Substitutions in a minibinder against a DUF5675 domain-containing protein

The binder covers a largely hydrophobic surface of the DUF5675 domain-containing protein, formed by strands and a neighbouring helix and bordered by polar and charged loops.

Target sequence: MELELTRTVKTNTSTIGELKINGVFECFILEDRDRGLKQSMTISELTELKVRTRTAIPSGRYEIVISFSQRFQKMLPLLLNVPAFEGIRIHPGNTDADTEGCLLPGKNKAPDMVTNSRVAFKTLFEKIQVAMQREKLFITIS

Starting minibinder, 64 residues: GEREREIERELERIAEVMQRLYRGGLEREPERVYRRVMRRSRDRKFRRQLREMYEFFMRLFGRR

The predicted pose of the binder on its target:
Amino acid sequence: MELELTRTVKTNTSTIGELKINGVFECFILEDRDRGLKQSMTISELTELKVRTRTAIPSGRYEIVISFSQRFQKMLPLLLNVPAFEGIRIHPGNTDADTEGCLLPGKNKAPDMVTNSRVAFKTLFEKIQVAMQREKLFITIS
Amino acid sequence: GEREREIERELERIAEVMQRLYRGGLEREPERVYRRVMRRSRDRKFRRQLREMYEFFMRLFGRR
């Protein structure tokens, strides 16, 4: 399964992108501000650009697995090997992302937020689980 | 805290291994990993969360 996140609306506060699964639109994704981080950068370069808790993860391609989240006390999607970041997950939230760099799905977008995040997440997570039975999952962020 | 982050990181490593083994058709290997780790761990929180995660993977990948 290939997830493609295209960052389309960028403000000084946040980034809203369009998530596609195998080329088909799925939902919007809210992230922190895009500060130009790229997966190919060194840790030093990333650290210089990163503003703690307020920076979108580097653009690039990441494998997705499912693991236990201490913050949410349940199984959630996790992005593997995100340089300079730890614990980057997909989880519900409209505007309450206290965790740096996470991906918040929504059915609709609004300025610096998404809406109906719980509904969007439930649908997305069901699809991730079904696909996980048979194949590796990757997200490409651009 | 720090203790909870250490537990989460270890669970993440185990999750990655189990999912890879299940997708590789090595259905007995995730159970062997689970039993080995459970035998070596004395932390009640870790053991409970590992069991919860393993049971999730059993439902996800099979009927065990």
């Amino acid at each position: 399964m290939e997830l493609e996140l295209t960052r389309t609306v960028k403000t000084n506060t946040s980034t809203i992108g369009e998530l596609k699964i195998n080329g088909v639109f799925e939902c919007f994704i809210l992230e922190d501000r895009d500060r130009g981080l790229k997966q190919s950068m060194t840790i030093s370069e990333l650290t210089e650009l990163k503003v703690r808790t307020r920076t979108a993860i580097p653009s690039g391609r990441y494998e997705i697995v499912i693991s236990f989240s201490q913050r949410f006390q349940k199984m959630l999607p996790l992005l593997l090997n995100v340089p300079a970041f730890e614990g980057i997950r997909i989880h519900p939230g409209n505007t309450d992302a206290d965790t740096e760099g996470c991906l918040l799905p929504g059915k609709n977008k609004a300025p610096d937020m998404v809406t109906n995040s719980r509904v969007a997440f439930k649908t997305l997570f069901e699809k991730i689980q079904v696909a996980m039975q048979r194949e590796k999952l990757f997200i490409t962020i651009s | 805290g720090e203790r909870e982050r250490e537990i989460e990181r270890e669970l993440e490593r185990i999750a990655e291994v189990m999912q890879r083994l299940y997708r590789g058709g090595l259905e007995r290997e995730p159970e062997r990993v689970y039993r080995r780790v459970m035998r070596r761990s004395r932390d009640r929180k870790f053991r409970r969360q590992l069991r919860e995660m393993y049971e999730f993977f059993m439902r996800l990948f099979g009927r065990r």

Binder helix 1 crosses the target's V65, F68, L78 and L80 and forms salt bridges with its E63, E86 and R89. Binder helix 3 sets F56, F57, L60 and F61 against a patch made by target I66, M75, Q129, M132 and Q133.

All structures here are predicted, and each binding outcome is computed from the modelled interface rather than measured. Substitutions are always in the binder. Each mutant is made from and compared with the baseline, the best design so far, which at first is the starting sequence.

1. E4→D + F57→L + F61→L is a poorer predicted binder and is set aside. L57 keeps target M75 but loses I66, while L61 only grazes target M132 and leaves Q133. Position 4 is marginal either way, so the smaller side chains on helix 3 are the likelier cause.

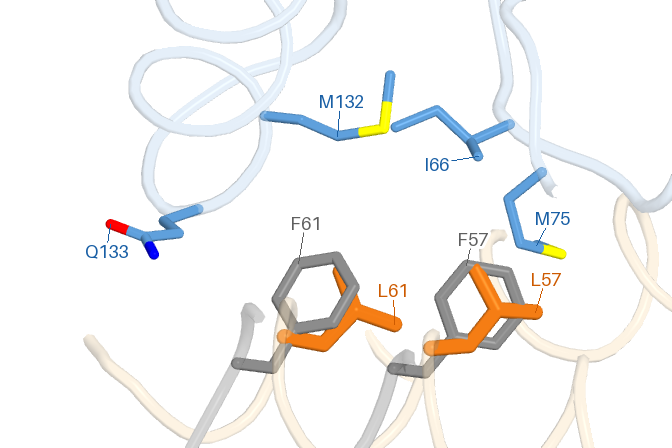
F57→L and F61→L near target I66, M75, M132 and Q133, with old side chains gray, new ones orange and target residues blue. These views use one predicted model apiece and draw its polar contacts as dashes; the text goes by what most predictions agree on, which may be fewer bonds.

2. Q49→W + L60→N is predicted to bind far more weakly. W49 lies against target F68, Q70 and Q73 but lacks glutamine's hydrogen bond to Q70. N60 keeps the backbone hydrogen bond to target Q133 while losing leucine's packing on Q129, M132 and Q133. A polar amide probably suits that patch poorly.

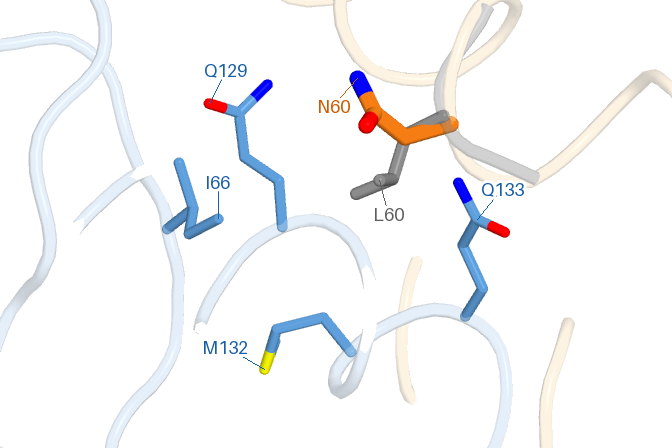
L60→N beside target I66, Q129, M132 and Q133.

3. I7→S + R9→K + F61→H gives a large predicted loss. The mutant cannot be placed reliably on the target, so its contacts offer no explanation. In the baseline, I7 only brushes target Q70, R9 pairs with target E86, and F61 covers target M132 and Q133.

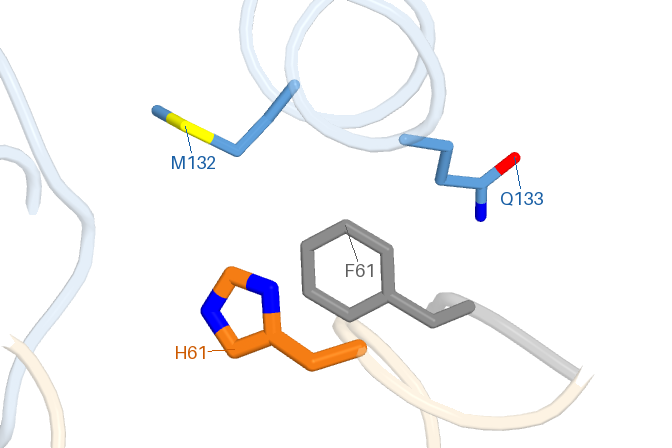
F61→H with target M132 and Q133.

4. Q49→M + L60→H is expected to reduce affinity sharply, and the starting design remains the baseline. M49 touches target Q70 without the former hydrogen bond. H60 gains a hydrogen bond to target Q129 but stops packing on M132 and Q133, suggesting that the polar contact does not repay the lost hydrophobic cover.

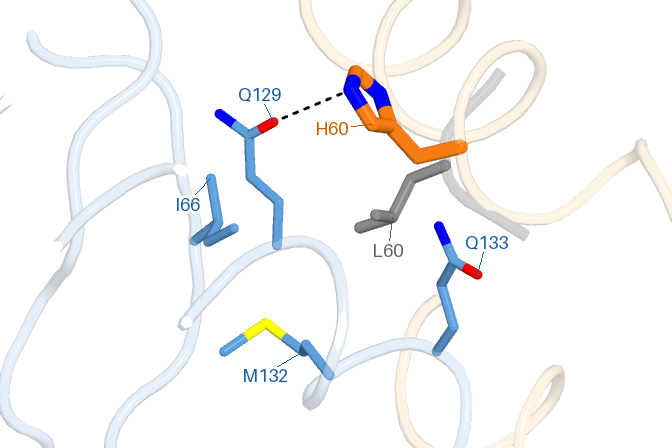
L60→H among target I66, Q129, M132 and Q133.

5. E16→Q is a better predicted binder and becomes the baseline. Q16 keeps the contact with target L80 and adds V65. Removing a charge beside these hydrophobic residues plausibly makes the side chain cheaper to bury. The gain comes even though binder R23 loses its salt bridge to target E63.

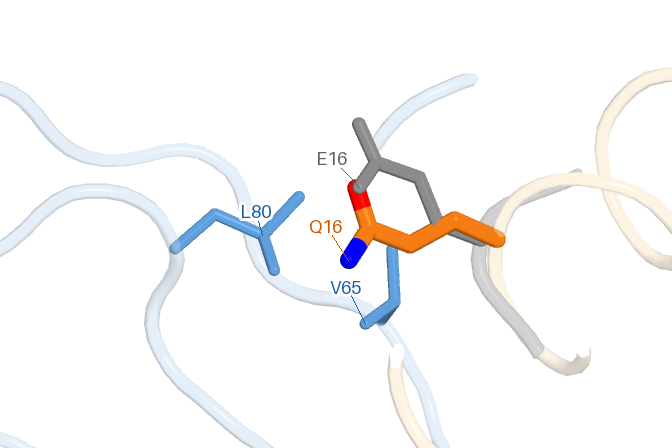
E16→Q next to target V65 and L80.

6. R23→Y + Q49→Y + L60→T is predicted to destabilize the complex. Y23 adds a hydrogen bond to the backbone of target E135, and Y49 spreads over target F68, Q70 and Q73. However, the shorter T60 no longer packs on target Q129 and Q133, and binder positions 8 and 49 lose their hydrogen bonds to target Q70. These losses may outweigh what the tyrosines add.

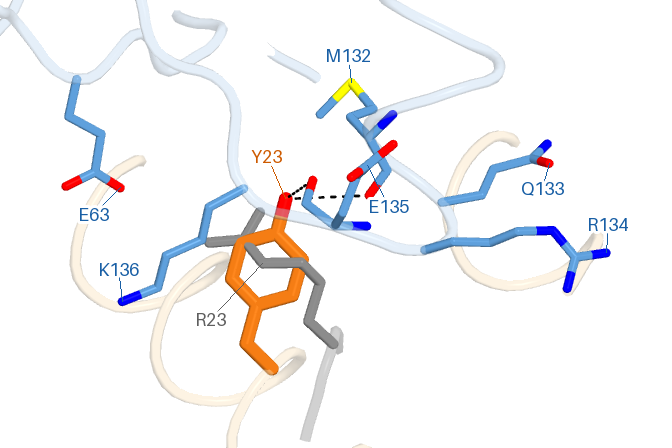
R23→Y near target E63, R134, E135 and K136.

7. E8→K + R9→W + F57→A is a far poorer predicted binder. No dependable binding geometry emerges, leaving only the old contacts as clues. Lysine reverses the charge that paired with target R89, tryptophan cannot form the salt bridge to target E86, and alanine removes the ring that rested on target I66 and M75.

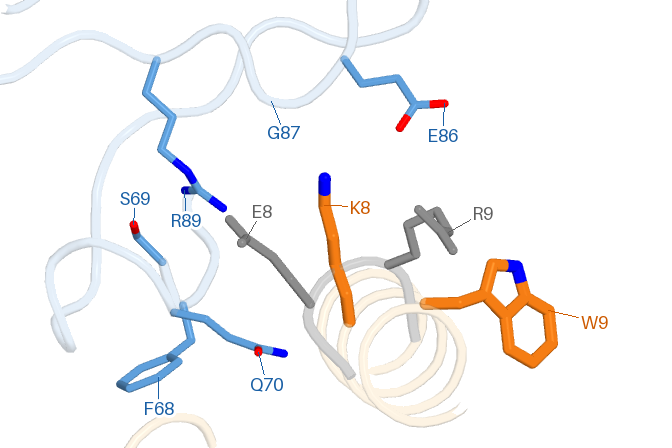
E8→K and R9→W with target S69, Q70, E86 and R89.

8. Q16→V + R23→L is predicted to bind more tightly, and both substitutions enter the baseline. V16 meets target V65 and L80 as glutamine did, now with a wholly nonpolar side chain. Where arginine lay against target E135, L23 also reaches R134 and K136, and binder R20 picks up a salt bridge to target E63. Either substitution could supply the gain.

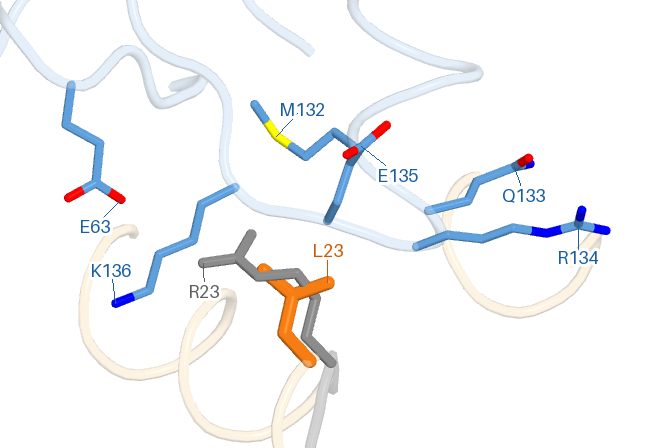
R23→L alongside target E63, R134, E135 and K136.

9. R48→K leaves predicted binding about the same, so the baseline keeps arginine. R48 only skims target Q73, and K48 has no persistent partner. Keeping the charge at such a peripheral site apparently disturbs little.

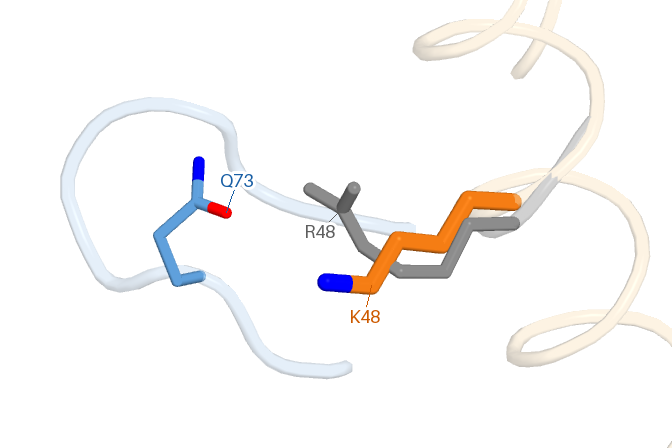
R48→K near target Q73.

10. L23→D + L60→H is predicted to destabilize the complex greatly. D23 brings a negative charge close to target E63 and gives up R134 and E135. H60 again hydrogen-bonds to target Q129 while losing packing on Q133. Charge repulsion and poorer cover probably both contribute.

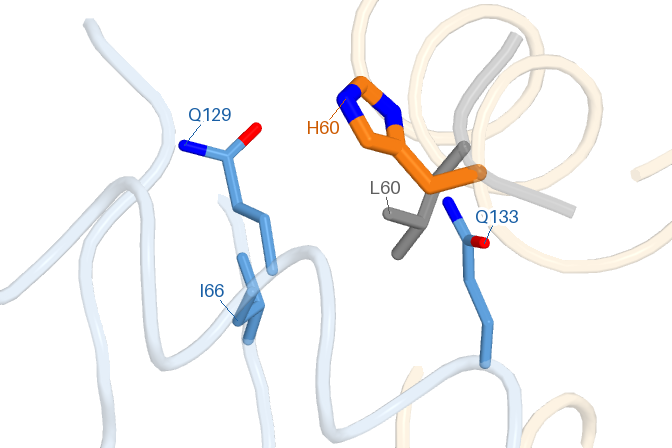
L60→H beside target I66, Q129 and Q133.

11. R9→E + L60→F brings a large predicted loss. E9 turns the salt bridge with target E86 into a meeting of like charges. F60 leaves target Q133 for I66, M75 and F125, the binder shifts, and its E8 loses the hydrogen bond to the backbone of target Q70. The ring may be too bulky, but its effect cannot be separated from the charge reversal.

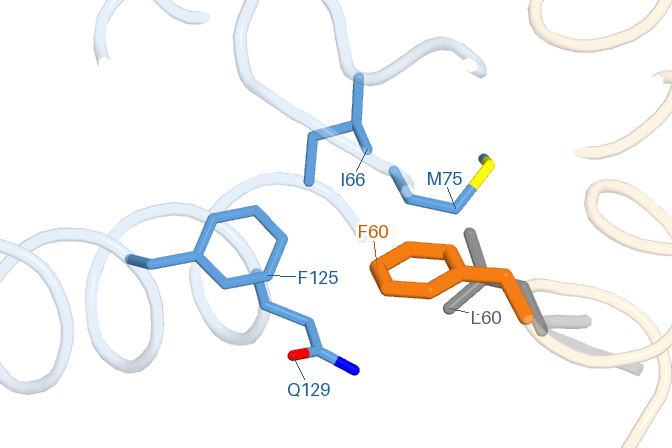
L60→F with target I66, M75, F125 and Q129, the old binder superimposed on the new pose.

12. I7→V + E12→Q + R63→W is predicted to bind more weakly. Q12 still rests on target L78 but forfeits the salt bridge to R89. Binder positions 7 and 63 make little contact before or after, although neighbouring R64 loses its hold on target Q133. The cost could lie at either end of the binder.

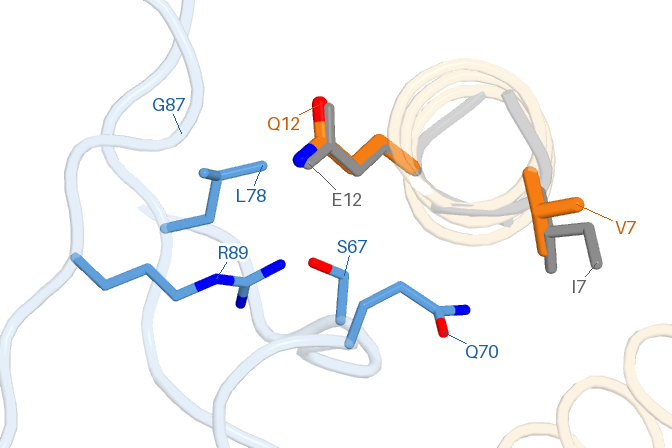
E12→Q and I7→V near target S67, Q70, L78 and R89.

13. E12→N + Q19→I + R63→Q is expected to enhance affinity and becomes the baseline. N12 also gives up the salt bridge but, unlike the longer glutamine, hydrogen-bonds to target S67 and R89. I19 loses a hydrogen bond to the backbone of target I66 while offering V65 and M132 a nonpolar partner. Binder Q63 stays marginal, so positions 12 and 19 are the likelier contributors.

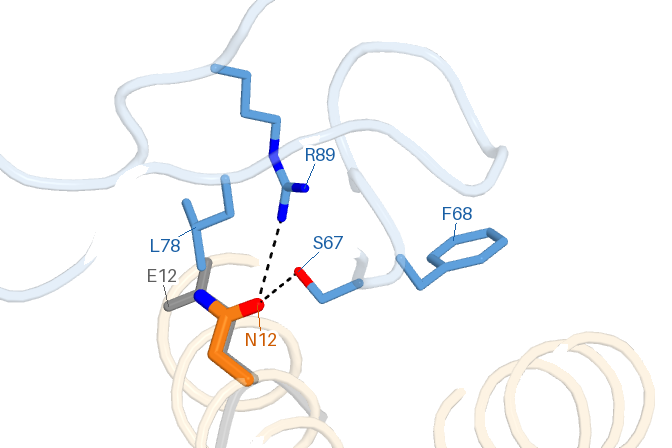
E12→N among target S67, F68, L78 and R89.

14. R9→N + V16→F + F56→W is a much poorer predicted binder. Its placement is too uncertain for new contacts to be read. The charge that paired with target E86 is gone, and larger rings may crowd the sites where V16 met target V65 and L80 and F56 met target I66, M75 and Q129.

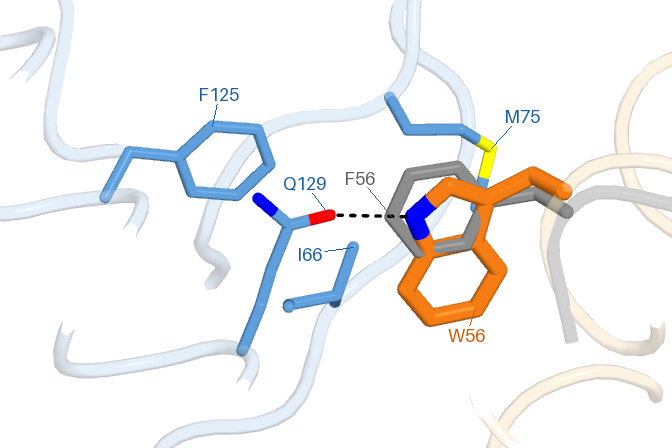
F56→W with target I66, M75, F125 and Q129.

15. F57→Y is roughly neutral for predicted affinity and is not carried forward. The ring stays on target M75, and tyrosine adds a hydrogen bond to the backbone of I66. Binder A15 and V16 lose contact with target S67 and V65 respectively, which may cancel the benefit.

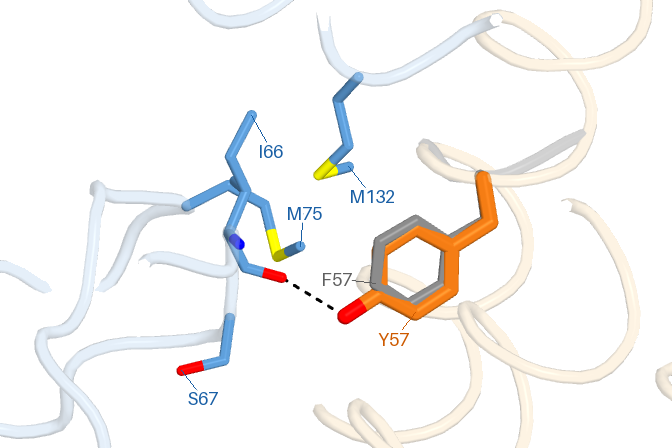
F57→Y beside target I66, S67, M75 and M132.

16. E8→Y + L60→A + Q63→N is predicted to bind far more weakly. The modelled complex has no reliable arrangement. Tyrosine removes the charge that engaged target R89, and alanine is probably too short to cover target Q129, M132 and Q133. Binder Q63 had little contact to lose.

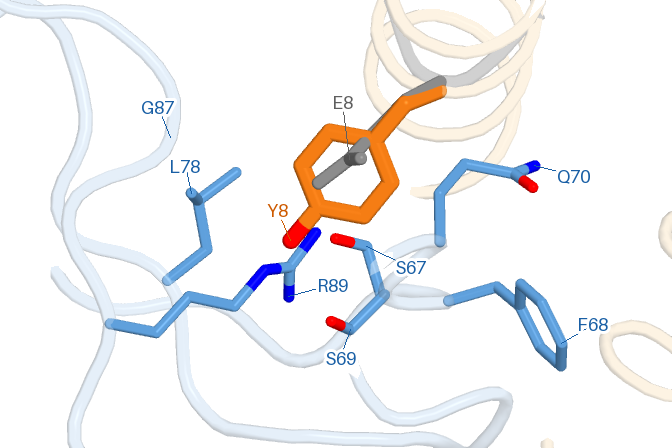
E8→Y near target S69, Q70 and R89, the mutant superimposed on the earlier design's pose.

17. E8→M + I19→L + L60→G is expected to reduce affinity greatly, and the baseline stands. Again the binder's position is unresolved. Losing the salt bridge to target R89 and the leucine at binder position 60 probably matters more than the conservative change at 19, and glycine may also loosen helix 3.

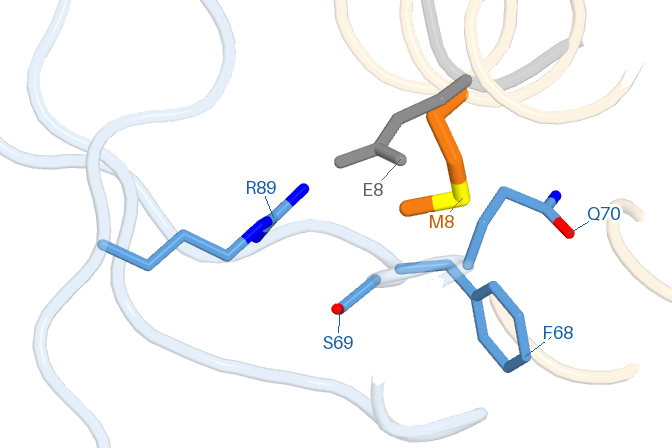
E8→M near target F68, S69, Q70 and R89, the mutant overlaid on the earlier design's pose.

The best design is mutant 13, a far better predicted binder than the start, with a confidently modelled interface. Relative to the starting sequence it carries E12→N + E16→V + Q19→I + R23→L + R63→Q.

Final sequence: GEREREIERELNRIAVVMIRLYLGGLEREPERVYRRVMRRSRDRKFRRQLREMYEFFMRLFGQR

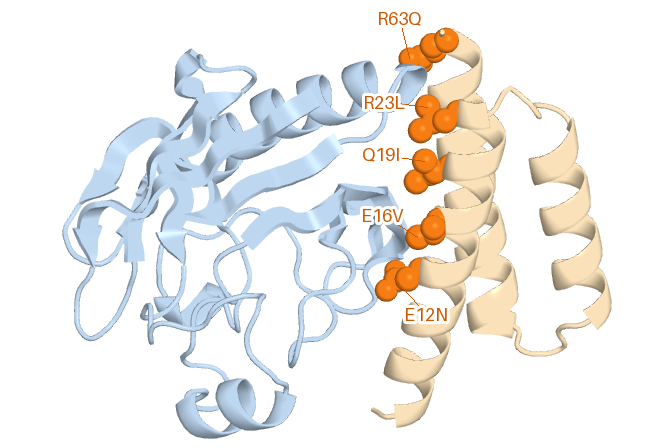
The final complex, with the target pale blue, the binder pale orange and side chains that differ from the start as orange spheres.

On helix 1, the predictions favor modest aliphatic side chains: V16 against target V65 and L80, I19 against target V65 and M132, and L23 along target R134 to K136. Of the gains, only removing the charge at position 16 is shown by a lone substitution. Earlier in that helix they favor matched polar groups, with E8 facing target R89 and Q70, R9 facing target E86, and a short amide at 12 bridging target S67 and R89.

On helix 3, they favor keeping Q49 as a hydrogen-bond partner for target Q70, and phenylalanines at 56, 57 and 61 over the patch around target I66, M75 and M132, with tyrosine tolerated at 57. Leucine appears to fit position 60 best: every mutant replacing it fares worse, although each also carries other substitutions. The predictions argue against acidic side chains facing target E63 or E86, against losing binder E8, and against making the hydrophobic face of helix 3 smaller or more polar.